# Editing a nanobody against an actinomycete carrier domain

A lone serine sits at the start of a helix, amid the largely hydrophobic residues of a binding site on the carrier domain-containing protein from Actinomycetes. The binder is a nanobody. Every structure and binding outcome here comes from computation, not measurement.

Target: MSNDVELEIMRYLESEFEDSGIDRCADIFALGYVNSLFALELVTFVERRFDITIGTDDLDLDNFRSVEAMARLVGTIRAAAGR

Starting nanobody: EVQLLESGGGLVQAGDSLRLSCAASGRTDSIAITGWFRQAPGKEREFVAAIIEVINLKYYADSVKGRFTISRDNAKNTVYLQMNSLKPEDTAIYYCAAVTNTDYINPYDLEDADYWGQGTQVTVSS

Co-folded model of the target and the binder:
Amino acid sequence: MSNDVELEIMRYLESEFEDSGIDRCADIFALGYVNSLFALELVTFVERRFDITIGTDDLDLDNFRSVEAMARLVGTIRAAAGR
Amino acid sequence: EVQLLESGGGLVQAGDSLRLSCAASGRTDSIAITGWFRQAPGKEREFVAAIIEVINLKYYADSVKGRFTISRDNAKNTVYLQMNSLKPEDTAIYYCAAVTNTDYINPYDLEDADYWGQGTQVTVSS
Repeated sequence: MSNDVELEIMRYLESEFEDSGIDRCADIFALGYVNSLFALELVTFVERRFDITIGTDDLDLDNFRSVEAMARLVGTIRAAAGR
Repeated sequence: EVQLLESGGGLVQAGDSLRLSCAASGRTDSIAITGWFRQAPGKEREFVAAIIEVINLKYYADSVKGRFTISRDNAKNTVYLQMNSLKPEDTAIYYCAAVTNTDYINPYDLEDADYWGQGTQVTVSS
């Protein structure tokens, strides 16, 4: 389950950054990959692709810093919704 | 350009709450990150909390996580720092800072922010 989520997030980032082999734990903000348009697209991608609602309290950089972090957030939100 | 004006500082007792405001004016649509720093006498300025404006993405210094909350009121171009469970070690001048430039969002750019307020004093007595 979270492995599938990580793979999908990884492929999205690799397509958007035109870069393969991004480490699942790498800080994408510190690496310089994120502009304002991409930040909006990233949150929207995660919500729509995984059919979740990211609430105000979930909008924390620690949840979006890496592929692993975003996959963990998806898992947390799904568990709270009884999935 | 951008001007930042802090308010809401004061003298409170340990355990009290206080809300700081950072009102932005000027070309506020160019702001990418707004945040708070603090500086106690004889110490270096330290990061407290910030918000990446476009997606309201927040981040905090470890020393304030769970006690402080940053938020934004878009209608008023104002960022708030809600400070709960205040401790004497929170005593400092609190500065609002803003980074303009939307090319790439790097949270560490806030340490060299383009714009700074003049600061508001927060004093927490034991």

Numbering runs sequentially along each chain, without an antibody scheme. Each candidate is compared with the reference, the best design so far. Edits are always in the binder, and target residues are identified as such.

## Y104T

What happens when threonine replaces this CDR3 tyrosine? Predicted binding is about the same. The ring lies against target Y33 and N35, whereas threonine meets target G32, and binder I52 and I105 gain contacts. The ring appears dispensable, and the reference stays.

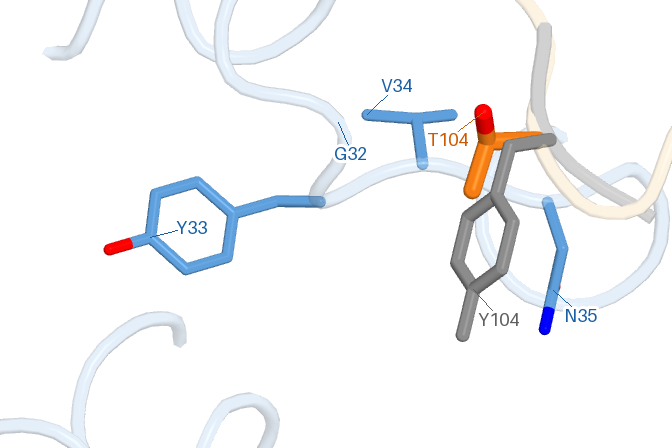
Y104T beside target G32, Y33, V34 and N35, with the old side chain gray, the new one orange and the target blue. Here and below, any dashes link polar atoms that lie close in one sampled model; the description keeps to bonds found in a majority of the models.

## I52V

How does removing one carbon from this CDR2 residue play out? Computed binding goes down, so the edit is dropped. Isoleucine only grazes target F29 and L61, but valine makes no consistent contact, and binder V54 loses target L40. I52 may help position its loop.

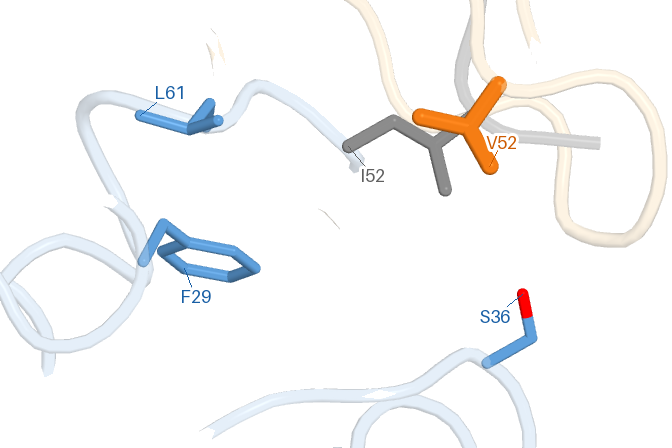
I52V with target F29, S36 and L61.

## N56L/I105Y

What follows from leucine in CDR2 together with tyrosine in CDR3? The candidate is expected to be a weaker binder and is set aside. Position 56 skims target L59 either way. Tyrosine keeps isoleucine's contacts with target F29, V34 and N35 and adds S36, which binder V54 loses. The ring may crowd its neighbors, but neither edit is tested alone.

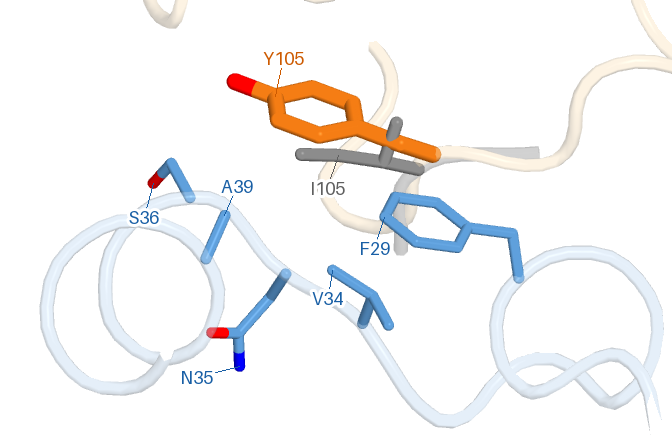
I105Y with target F29, V34, N35, S36 and A39.

## Y104F

Does the tyrosine's hydroxyl matter? Predicted affinity hardly moves, and the reference stands. Phenylalanine keeps target Y33 and N35 and adds G32 and V34. More contacts need not mean stronger predicted binding.

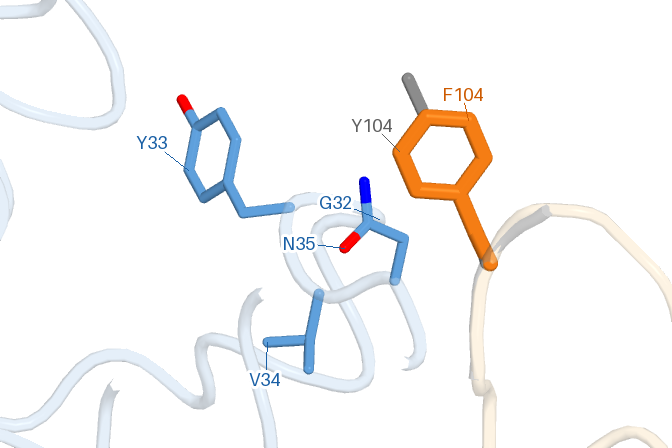
Y104F with target G32, Y33, V34 and N35.

## Y59K

How does lysine fare in place of this CDR2 tyrosine? Predicted binding is much weaker, so tyrosine stays. Both touch target L61. Lysine adds a salt bridge to target D62 but brings positive charge near target R65, while binder V54 loses target L40. Repulsion and the loss of a broad ring over the leucine probably outweigh the bridge.

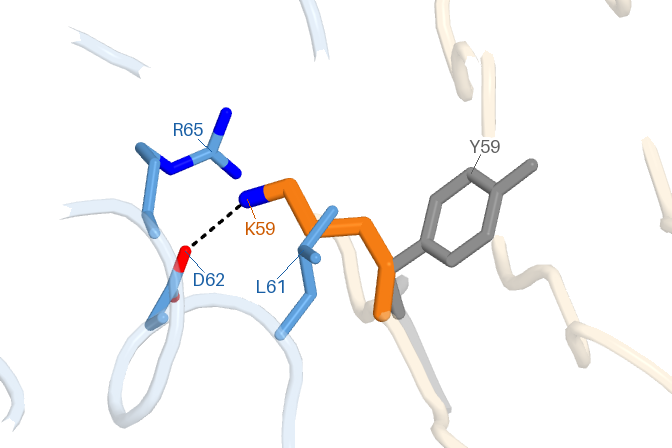
Y59K with target L61, D62 and R65.

## D103S

What does removing this CDR3 charge do? Computed binding is essentially unchanged, as is the reference. Aspartate brushes target V34 and N35, and serine brushes N35 and S36. So peripheral a charge seems to contribute little.

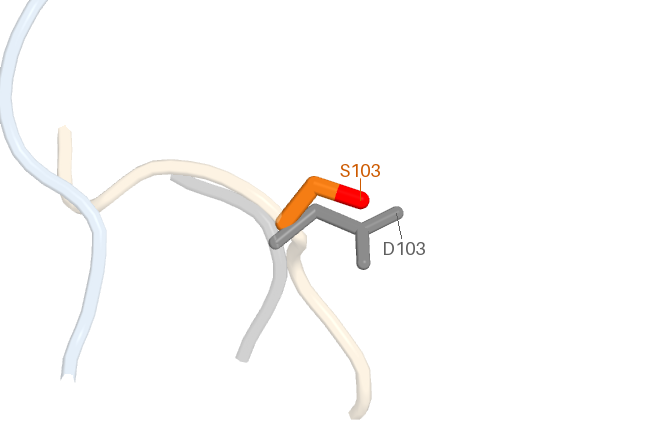
D103S, with no target residue close enough to be drawn.

## L57Y/Y104N

What if CDR2 gains a tyrosine while CDR3 loses one? Predicted affinity decreases sharply, and the pair is discarded. No reliable binding arrangement emerges. In the reference, L57 nestles among target F29, L59, D60, L61 and F64, while Y104 meets target Y33 and N35. Since position 104 tolerates other replacements, overfilling at 57 is the likelier cause, though this is unproven.

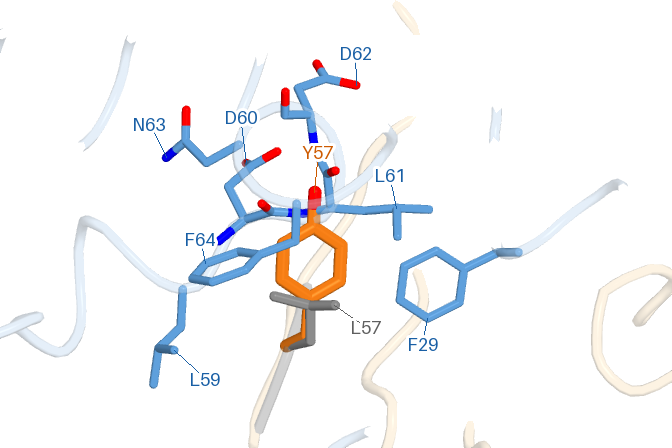
L57Y laid onto the earlier design's pose, with target F29, L59, L61 and F64.

## P107L

How does leucine compare with this CDR3 proline? Predicted binding is weaker, and proline is retained. Proline touches target F29 and L61, but leucine reaches only F29, which binder L57 and I105 both lose. Proline's rigid ring may organize the packing around that phenylalanine.

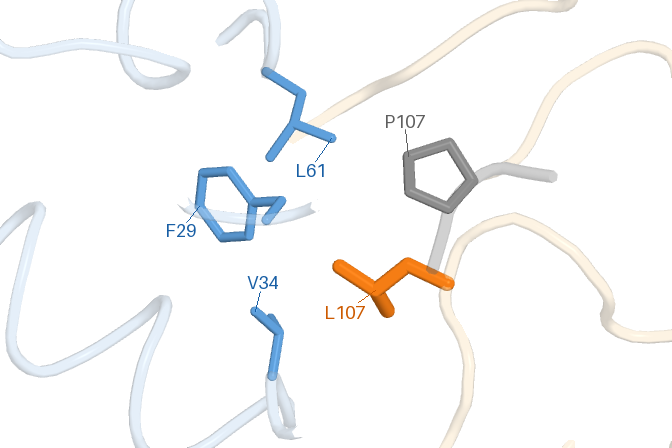
P107L with target F29, V34 and L61.

## D103G/Y104P

What does a glycine-proline pair do in CDR3? Computed binding goes up, and this candidate becomes the reference. Glycine only brushes target N35, where aspartate also brushed V34, and proline trades tyrosine's target Y33 and N35 for G32. The contacts do not explain the gain. The pair may favor a suitable turn, but neither edit can be credited separately.

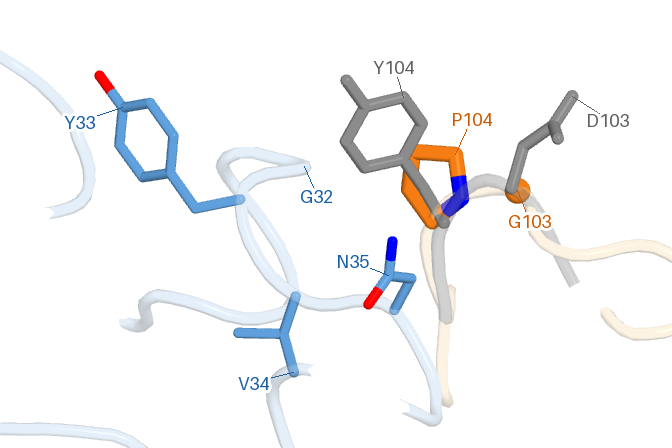
D103G/Y104P with target G32, Y33, V34 and N35.

## A32G

What is the effect of deleting a methyl group in CDR1? The candidate is expected to be a far weaker binder and goes no further. Alanine lightly touches target S36, while glycine has no lasting contact, although binder N101 gains a hydrogen bond to that serine. Such small changes hardly account for the drop; glycine may loosen the loop.

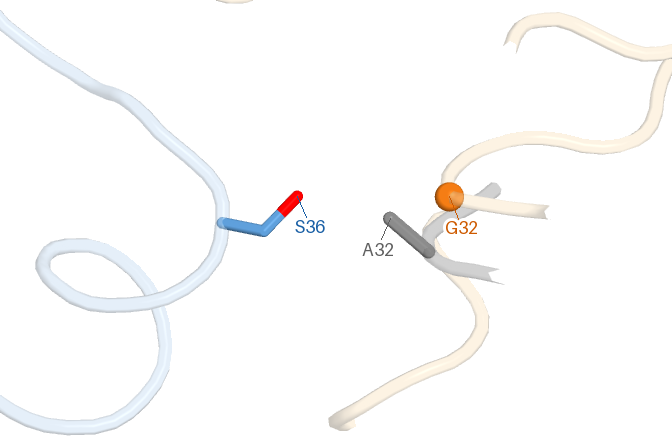
A32G with target S36.

## I52L/Y59V

How do these aliphatic replacements in CDR2 perform together? Predicted affinity decreases greatly, leaving the reference in place. Position 52 gives up packing against target S36 for glancing contacts with F29 and A39. Valine still touches target L61, and binder Y108 now meets target L61 and R65. Altered branching at 52, the missing ring at 59, or both could be responsible.

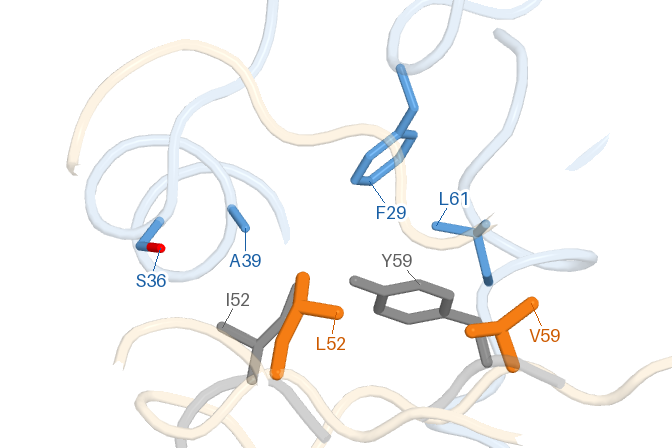
I52L/Y59V with target F29, S36, A39 and L61.

## I105E

What comes of placing glutamate at this CDR3 position? Computed binding goes down steeply, and isoleucine stays. It rests against target F29 and N35 and forms a backbone hydrogen bond with target V34, whereas the candidate cannot be placed with confidence. Burying a carboxylate beside phenylalanine probably costs too much in lost hydration.

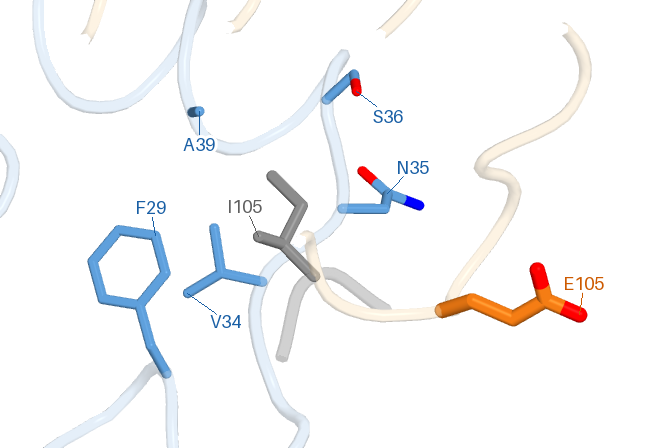
I105E laid onto the earlier design's pose, with target F29, V34, N35 and S36.

## T102D

How does aspartate fare at position 102 of CDR3? Predicted affinity increases, making this the new reference. Threonine offers a backbone hydrogen bond to target N35. Aspartate keeps it, lies against target N35 and S36, and adds hydrogen bonds to both, including the serine's backbone. S36 begins a helix, where free backbone NH groups typically welcome a carboxylate, which plausibly explains the gain.

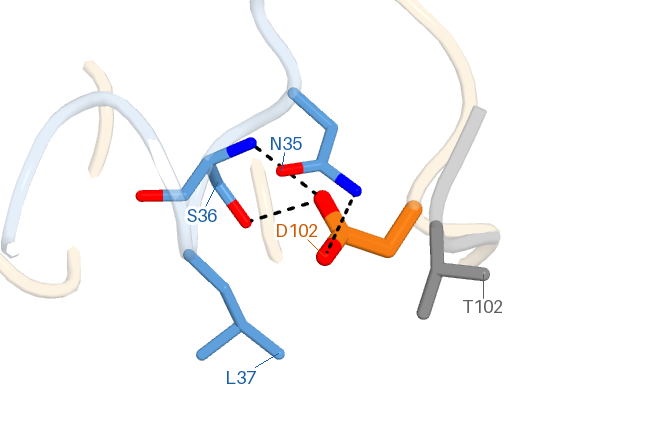
T102D with target N35, S36 and L37.

## Y59N/I105D

What results from asparagine in CDR2 and another aspartate in CDR3? Predicted binding is far weaker, and neither edit is kept. Asparagine retains tyrosine's contact with target L61 and adds a hydrogen bond to target R65. Aspartate loses isoleucine's hold on target F29, V34 and N35, and binder D102 lets go of N35 too. Both edits resemble earlier unfavorable ones, so the blame cannot be divided.

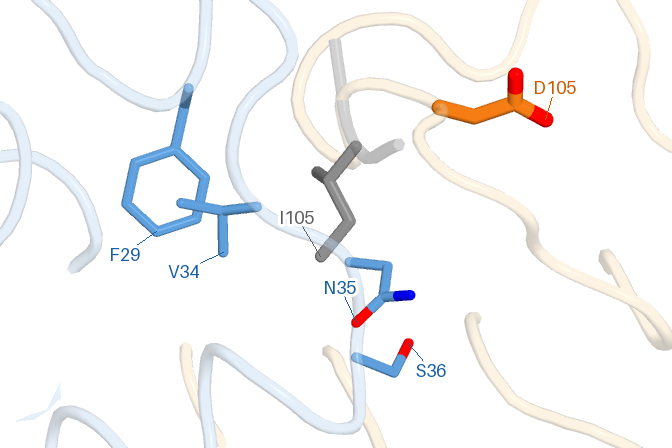
I105D with target F29, V34, N35 and S36.

## I55V

What does shortening this CDR2 isoleucine do? The candidate is expected to be a stronger binder and takes over as the reference. Valine keeps target L40 and V43 and adds A39, while binder L57 gains target F29 and binder P107 gains target A30. The smaller hydrophobic group may let the nanobody settle closer.

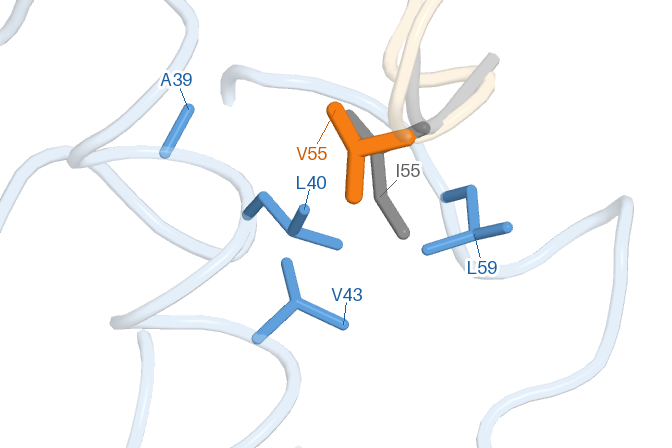
I55V with target A39, L40, V43 and L59.

## L57E

What happens with glutamate at this CDR2 position? Computed binding goes down drastically, so leucine remains. No dependable pose is found. Leucine sits among target F29, L59, L61 and F64, beside the acidic D60, surroundings that would be expected to resist a negative charge.

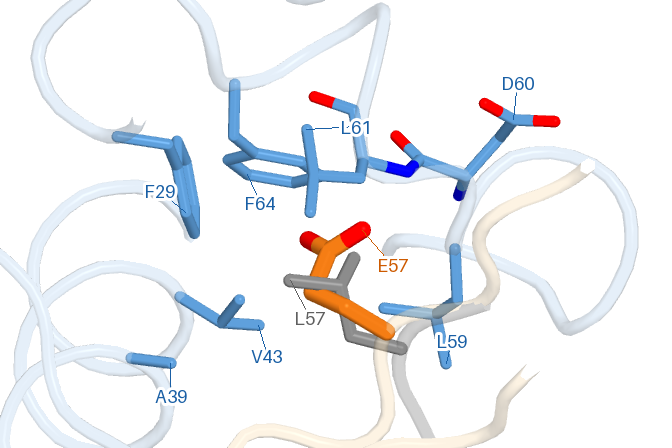
L57E laid onto the earlier design's pose, with target F29, L59, D60, L61 and F64.

## K58R

Does arginine differ from lysine here in CDR2? Predicted binding holds level, and the reference keeps lysine. Both donate hydrogen bonds to the backbone of target T56 and L59, and both pair their own backbone with target L59 and L61. Arginine's added packing against T56 seems to matter little.

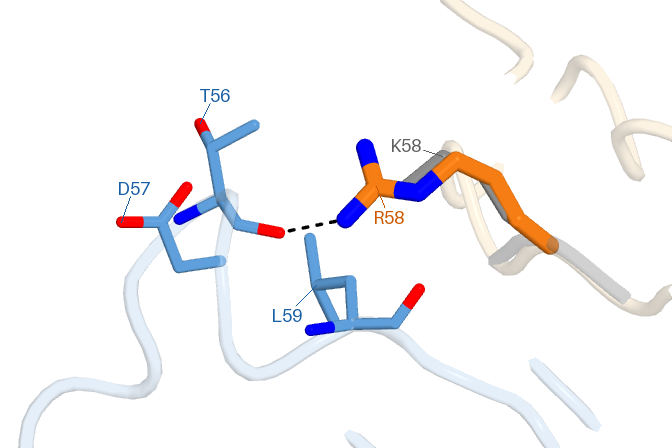
K58R with target T56, D57 and L59.

## What this target wants from a binder

The best design carries I55V, T102D and D103G/Y104P, and its predicted binding is far stronger than that of the starting nanobody.

Final nanobody: EVQLLESGGGLVQAGDSLRLSCAASGRTDSIAITGWFRQAPGKEREFVAAIIEVVNLKYYADSVKGRFTISRDNAKNTVYLQMNSLKPEDTAIYYCAAVTNDGPINPYDLEDADYWGQGTQVTVSS

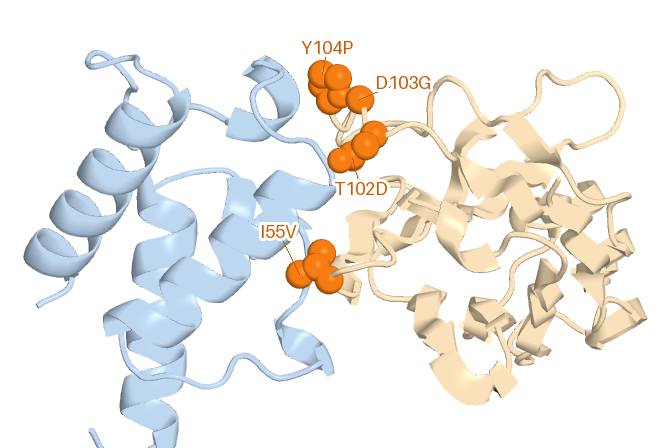
The final complex, with the target pale blue, the binder pale orange and side chains that differ from the start as orange spheres.

The predictions favor closely fitted hydrophobic side chains around target F29 and L61: binder L57, I105 and P107, flanked by the ring of Y59. Against the helix bearing target L40 and V43, they favor valine at binder 55, alongside V54.

Polar contacts complete the modelled interface. Binder D102 hydrogen-bonds to target S36 and the backbone of L37, while lysine or arginine at binder 58 engages the backbone from target T56 to L61. Binder positions 103 and 104 tolerate several side chains, with glycine and proline together ranking best.

The predictions argue against acidic residues at binder 57 or 105 and, less certainly, bulky rings there. They also discourage replacing binder Y59 or P107, and trimming binder I52 or A32, however lightly those last two touch the target.